# Reading a Mobile-Domain Surface, One Edit at a Time

What does a binder meet on this target? It meets a mixed surface: strands with small and nonpolar side chains, the start of a helix bearing a histidine, and loops and strand ends dotted with charge. The target is the PEP-utilising enzyme mobile domain-containing protein from the Patescibacteria group, and the binder is a 74-residue minibinder. Structures and outcomes alike are computed here, every verdict on binding resting on a predicted interface and none on a measurement.

Target sequence: MQFKGISACPGKASGLVCIINHTDQFAHCTEENIVLLNQVKPNAALAKKVKAILAVHGGVTSHAAIVARENNKPAIVGLSEEILWKIKNGDMVEVDAEKGIVRKID

Starting binder: NQQGGQRLSPAEVEVQLQQIQRAARNADKMPKRMRGSFERMMERLGKNIYQNPQLRQFRDAYGEASAEYSRRLQ

Helix 1 of the binder runs past the target's A27 and H28 towards G90 and D91. Helix 2 lies over L16, E31, E32 and E94, and the loop between the helices meets M92 and I105. Each mutant is compared with the parent, the best design so far, and replaces it only if predicted to bind better.

## 1. K29->P with M41->F

Will the target be bound less tightly after K29->P, late in helix 1, and M41->F, in helix 2?

Result: Yes, far less tightly, by prediction. In the parent, K29 packs on the target's D106, and M41 on its L16 and E32. The mutant has no reliable modelled placement, so its new contacts cannot be read. Proline tends to break helices and removes lysine's charge, which may matter, but the pair cannot be separated.

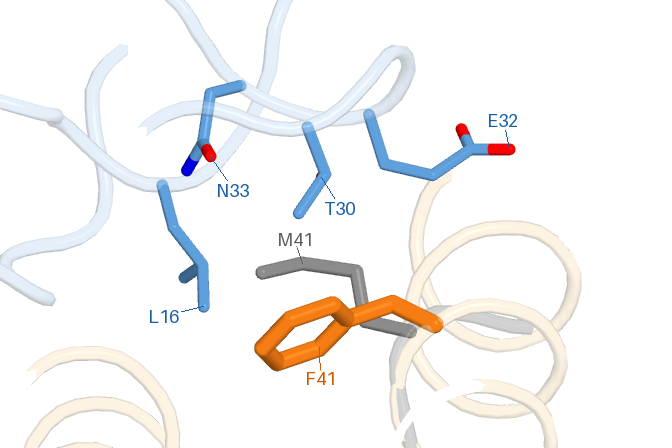
M41->F laid onto the earlier design's pose, near the target's L16, T30, E32 and N33, with the old side chain gray, the new one orange and the target's residues blue. Only one of the repeated predictions is pictured each time, with dashes for its possible hydrogen bonds; a bond that most other predictions lack is treated as absent in the text.

## 2. E12->S with N26->M

Do E12->S and N26->M, both in helix 1, help or hurt?

Result: They hurt, and the predicted loss is large. E12 packs on the target's A27 and H28, while N26 only grazes M92. The model no longer settles on a way for the mutant to dock. Serine is smaller than glutamate and uncharged, so lost contact at H28 is a possible cause, though N26->M may share the blame.

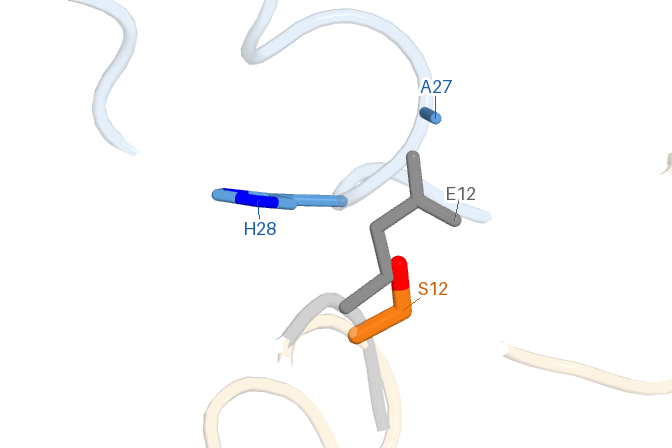
E12->S beside the target's A27 and H28.

## 3. Q19->S with S37->V

What happens to binding of the target when the binder carries Q19->S in helix 1 and S37->V in helix 2?

Result: Binding probably deteriorates, and by a wide margin. The parent's Q19 hydrogen-bonds to N33 and to the backbone of H28, and packs on N89 and G90; S37 hydrogen-bonds to E32. The mutant's pose is too uncertain to show what remains. Serine is much shorter than glutamine, and valine's side chain cannot hydrogen-bond, so both edits plausibly cost contacts.

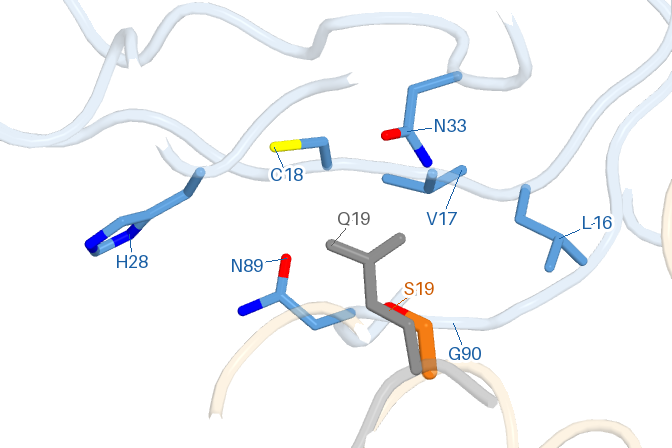
Q19->S among the target's L16, V17, C18, H28, N33, N89 and G90.

## 4. Q16->L

Does Q16->L, in the middle of helix 1, raise, lower or preserve binding to the target?

Result: It lowers it greatly, according to the model. Here one edit stands alone. Q16 hydrogen-bonds to the backbone of the target's A27 and packs on T30. Leucine is similar in size but cannot make that hydrogen bond, which probably explains much of the loss. The interface is no longer predicted with any confidence.

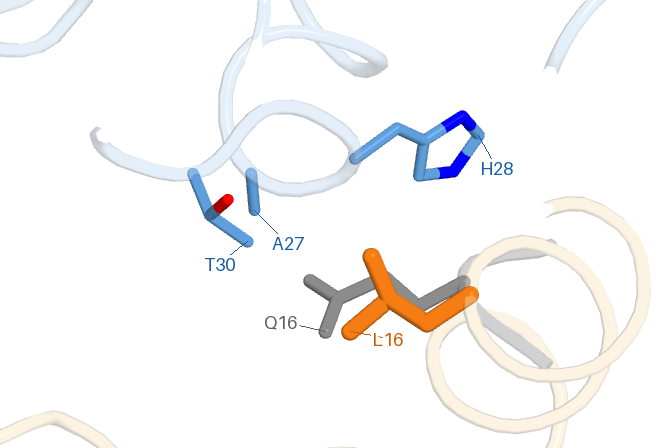
Q16->L beside the target's A27, H28 and T30.

## 5. R22->N with M34->E

Will the target be bound less tightly after R22->N in helix 1 and M34->E in helix 2?

Result: Yes, much less tightly, as predicted. R22 forms a salt bridge with the target's D91 and packs on K88 and G90, despite the like charge of K104 nearby. M34 packs on S14, G15 and M92. Asparagine gives up the positive charge, and glutamate puts a negative one where a nonpolar side chain sat. Either could be harmful; with no dependable pose, the shares stay unknown.

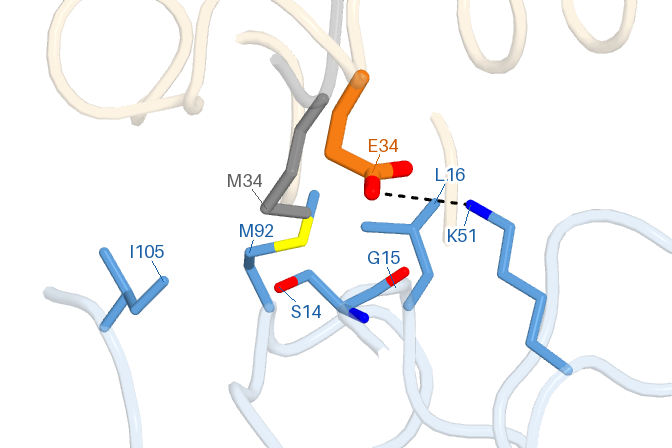
M34->E near the target's S14, G15, L16, K51, M92 and I105.

## 6. N26->I with P31->L

Do N26->I, in helix 1, and P31->L, in the loop after it, help or hurt?

Result: They hurt badly, in the model's estimate. N26 has only a marginal contact with the target's M92, whereas P31 packs on I105. Both newcomers are nonpolar, yet the predicted docking falls apart. The contacts do not explain why; a changed loop shape is one possibility, since leucine lacks proline's rigidity.

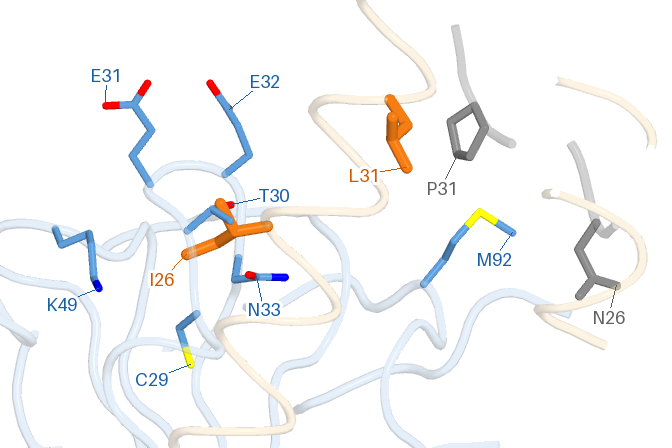
N26->I and P31->L laid onto the earlier design's pose, near the target's C29, T30, E31, E32, N33, K49 and M92.

## 7. R40->N

What happens to binding of the target when the binder carries R40->N, in helix 2?

Result: Binding probably deteriorates, a plain loss. R40 packs on the target's E32 and forms a salt bridge with it. N40 hardly reaches E32 at all. Asparagine is shorter and uncharged, so the missing salt bridge is the likely reason.

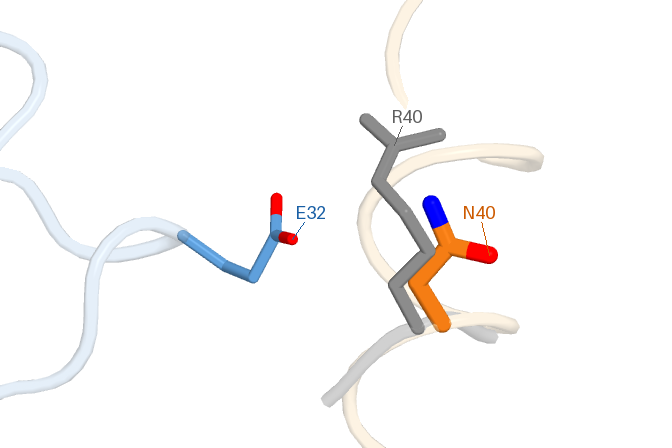
R40->N beside the target's E32.

## 8. R33->K with R44->I

Do R33->K and R44->I, both in helix 2, raise, lower or preserve binding to the target?

Result: They lower it sharply, by prediction. R33 pairs with the target's E94, and R44 with E31, each through a salt bridge. Isoleucine cannot replace R44's charge, whereas lysine keeps the charge at position 33. The loss of the E31 pairing is thus a reasonable suspect, but the mutant's pose is unresolved and the edits are not separated.

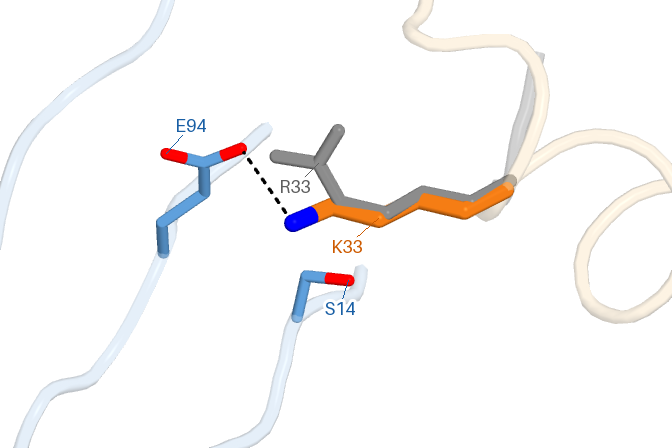
R33->K beside the target's S14 and E94.

## 9. V15->A with R40->Y

Will the target be bound less tightly after V15->A in helix 1 and R40->Y in helix 2?

Result: Yes, far less tightly, the model suggests. V15 packs on the target's H28, and R40 forms its salt bridge with E32. Alanine offers less surface, and tyrosine lacks arginine's positive charge. Both changes could weaken the interface, for which no clear arrangement is predicted.

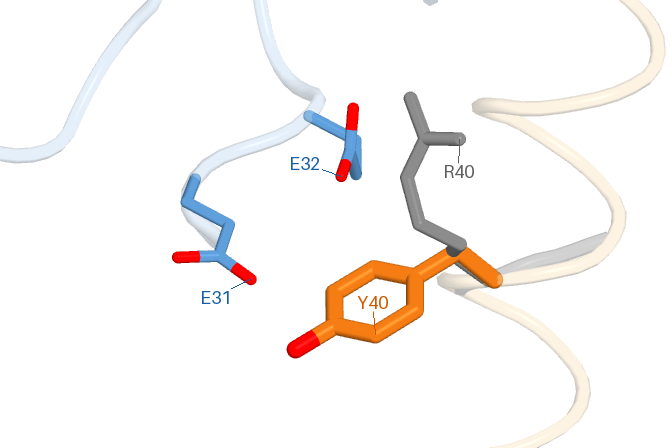
R40->Y laid onto the earlier design's pose, beside the target's E31 and E32.

## 10. M34->Y

Does M34->Y, in helix 2, help or hurt?

Result: It hurts, with a large predicted loss. M34 packs on the target's S14, G15 and M92. Tyrosine is bulkier and more rigid than methionine, and may not fit against this patch. The model finds no trustworthy pose for it.

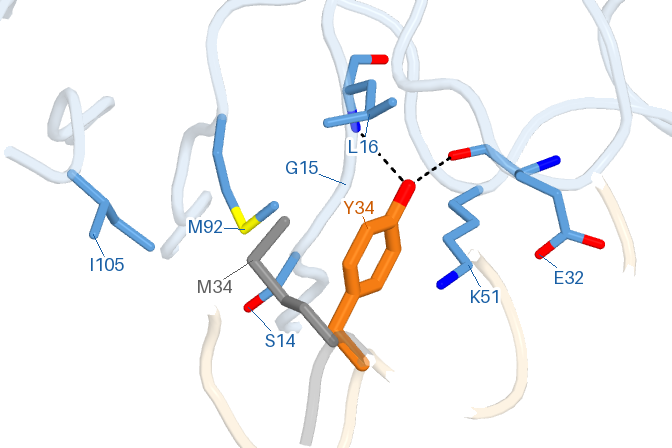
M34->Y near the target's S14, G15, L16, E32, K51, M92 and I105.

## 11. E12->N with F38->Y

What happens to binding of the target when the binder carries E12->N in helix 1 and F38->Y in helix 2?

Result: Binding probably improves, a plain gain, and both edits pass into the new parent. E12 packed on the target's A27 and H28; N12 packs on H28 and also hydrogen-bonds to it. Y38 still packs on L16, just as F38 did. The new hydrogen bond is the visible gain, but the edits came together, so neither can claim the credit.

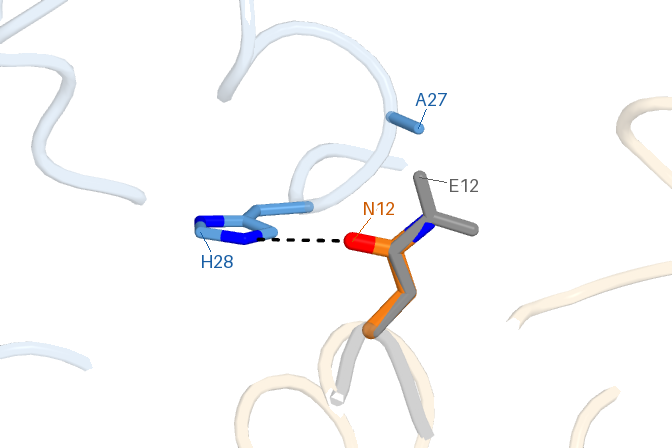
E12->N beside the target's A27 and H28.

## 12. Q19->M

Does Q19->M, in helix 1, raise, lower or preserve binding to the target?

Result: It raises it, with a large predicted gain, and M19 joins the parent. Q19's hydrogen bonds to N33 and the H28 backbone disappear. In exchange, M19 packs on the target's C18 as well as N89 and G90, and nearby Q16 gains a hydrogen bond to the H28 backbone. Long, nonpolar methionine seems to suit this spot better than a polar side chain.

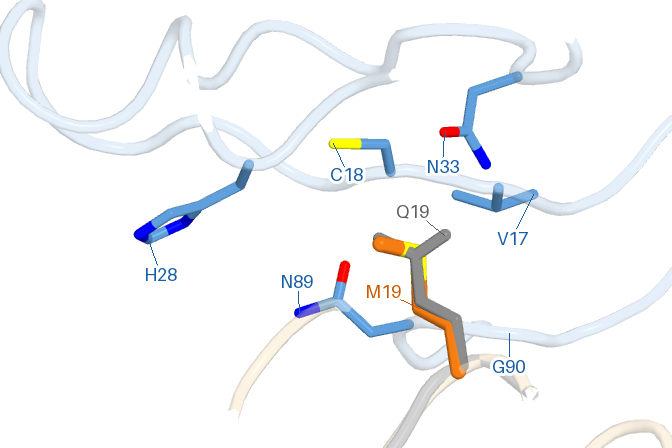
Q19->M among the target's V17, C18, H28, N33, N89 and G90.

## 13. A23->K with R33->V

Will the target be bound less tightly after A23->K in helix 1 and R33->V in helix 2?

Result: Yes, far less tightly, by prediction. A23 packs on the target's L16, and R33 holds its salt bridge with E94 despite R103's like charge close by. Lysine brings bulk and charge to a small nonpolar contact, while valine cannot pair with E94. Either may contribute, and the mutant's contacts cannot be trusted.

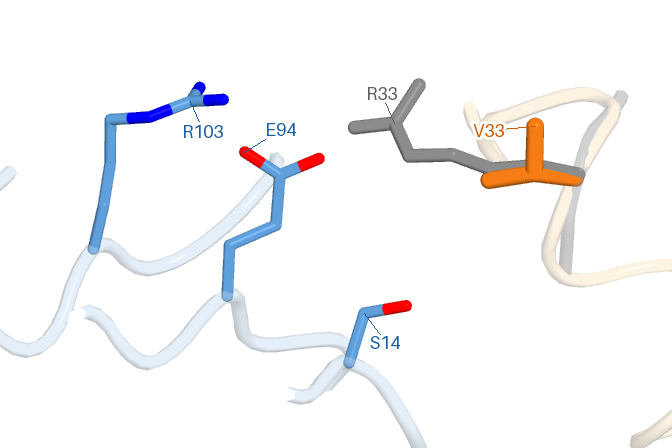
R33->V laid onto the earlier design's pose, near the target's S14, E94 and R103.

## 14. R22->T with S37->K

Do R22->T, in helix 1, and S37->K, in helix 2, help or hurt?

Result: They hurt, and the expected drop is large. R22 has its salt bridge with the target's D91, and S37 hydrogen-bonds to E32 and K51. Threonine has no charge to offer D91, and lysine adds a positive charge near K51. Both are plausible faults in a mutant whose docking is left undefined.

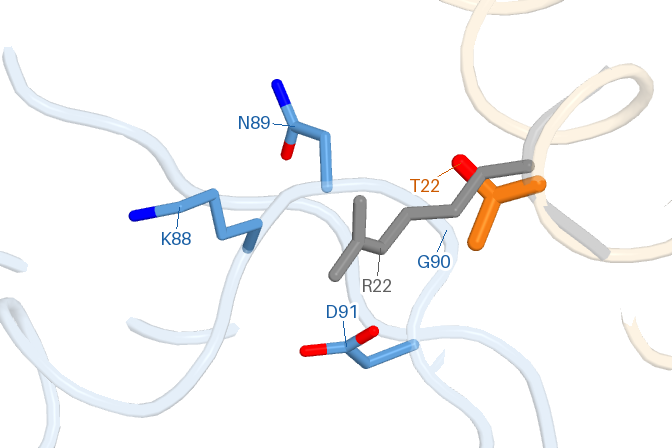
R22->T laid onto the earlier design's pose, near the target's K88, N89, G90 and D91.

## 15. R33->A

What happens to binding of the target when the binder carries R33->A, in helix 2, and nothing else new?

Result: Binding probably deteriorates severely. R33 forms a salt bridge with the target's E94; A33 keeps no lasting contact with the target. Alanine is small and uncharged, so the lost pairing is the likely cause, even with R103 close to the arginine.

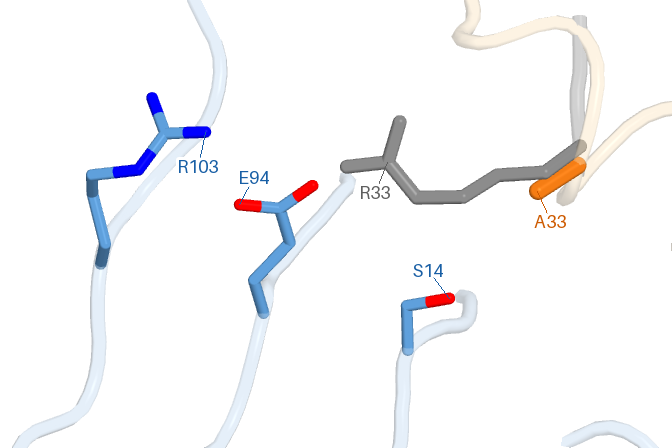
R33->A near the target's S14, E94 and R103.

## 16. N12->M with M19->N

Do N12->M and M19->N, both in helix 1, raise, lower or preserve binding to the target?

Result: They lower it heavily, in the prediction. N12 hydrogen-bonds to the target's H28 and packs on A27; M19 packs on C18, N89 and G90. Methionine's side chain cannot supply the same hydrogen bond, and asparagine is shorter and polar. Both contacts are put at risk, and no firm pose shows which matters more.

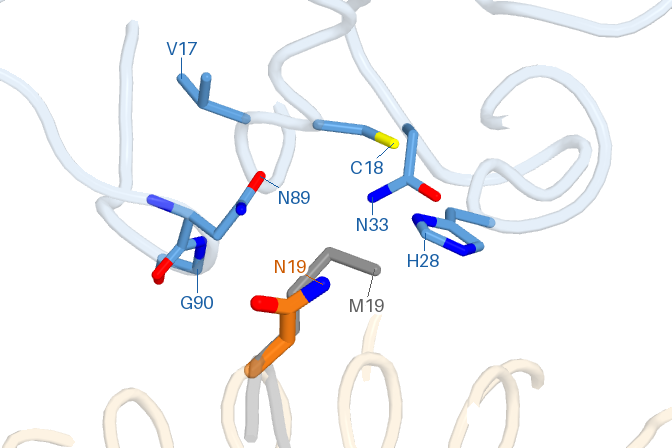
M19->N among the target's V17, C18, H28, N33, N89 and G90.

## 17. K29->R

Will the target be bound less tightly after K29->R, near the end of helix 1?

Result: Yes, much less tightly, as modelled. K29 packs on the target's D106. Arginine is also positively charged, so charge alone cannot account for the loss, and the contacts offer no further explanation. The mutant's interface is left without a clear prediction.

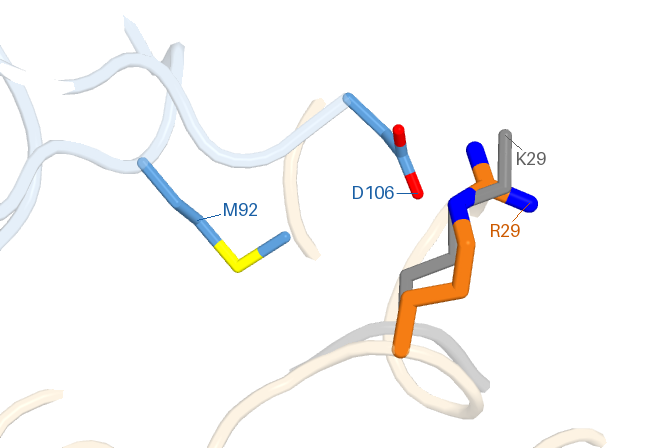
K29->R beside the target's M92 and D106.

## 18. P31->E

Does P31->E, in the loop between the helices, help or hurt?

Result: It hurts, and the predicted loss is again large. P31 packs on the target's I105. Glutamate sets a negative charge against that nonpolar side chain, a likely mismatch. The model cannot place the mutant with assurance.

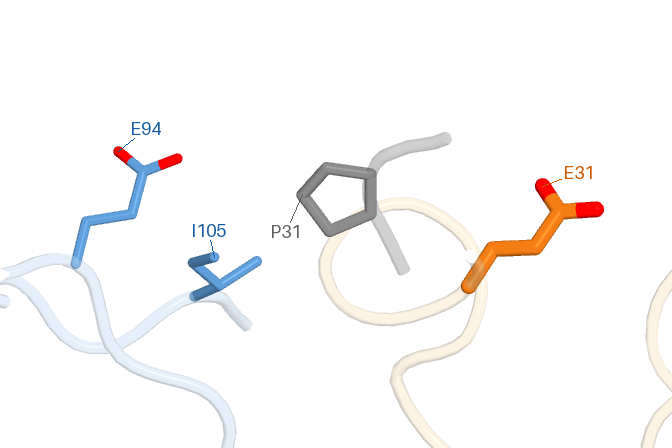
P31->E laid onto the earlier design's pose, near the target's E94 and I105.

## 19. V15->Y with M41->T

What happens to binding of the target when the binder carries V15->Y in helix 1 and M41->T in helix 2?

Result: Binding probably deteriorates, by a large step. Y15 actually gains contacts: it still packs on the target's H28, and adds packing and a hydrogen bond to N89 and another to the backbone of I19. M41 packed on L16, T30 and E32, but T41 loses L16 and only brushes the other two. Threonine's smaller size may cost more than tyrosine brings, though the edits were not tried apart.

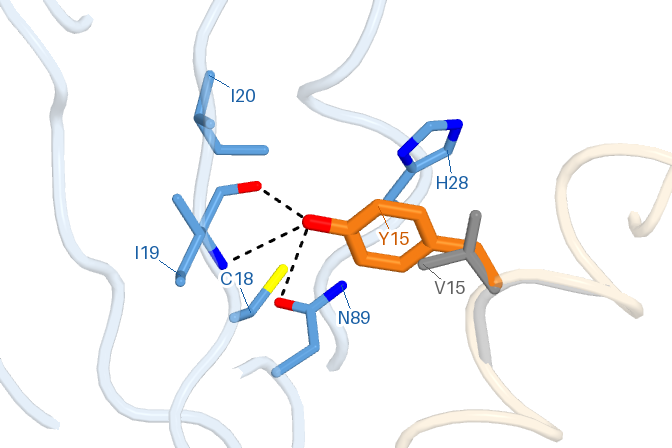
V15->Y near the target's C18, I19, I20, H28 and N89.

The best design overall is the parent that came out of mutant 12. It carries E12->N, F38->Y and Q19->M, and is predicted to bind far better than the start.

Best binder: NQQGGQRLSPANVEVQLQMIQRAARNADKMPKRMRGSYERMMERLGKNIYQNPQLRQFRDAYGEASAEYSRRLQ

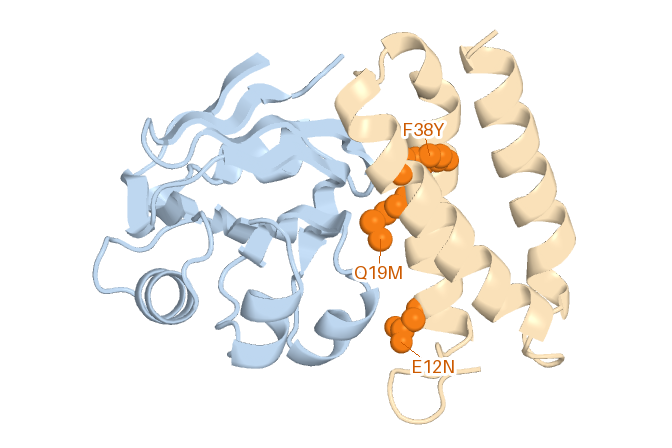
The whole final complex, with the target pale blue, the binder pale orange and the side chains that differ from the start shown as orange spheres.

## What this target wants from a binder

Which positions carry the interface? The predictions speak most clearly where one edit stood alone. Position 19 favors a long, nonpolar methionine against the target's C18, N89 and G90; serine and asparagine fared badly there, though always with a second edit. Position 16 favors glutamine, which can hydrogen-bond to the backbone at A27 and H28.

Where does charge belong? Arginine is favored at 33, facing E94, and at 40, facing E32. Lysine at 33 failed only alongside another edit, so it is not ruled out by itself. Arginines at 22 and 44, facing D91 and E31, look useful too, but were never tested alone. K29 is best left as lysine, for reasons the contacts do not reveal.

What fits the rest? Methionine is favored over tyrosine at 34, and proline over glutamate at 31. Asparagine at 12 looks promising beside H28, while V15, A23, S37 and M41 seem best kept; in each case the evidence comes from paired edits. What should be avoided is removing a charge that faces an acidic residue, placing charge on the nonpolar patches, or assuming that extra contacts at one position will make up for losses at another.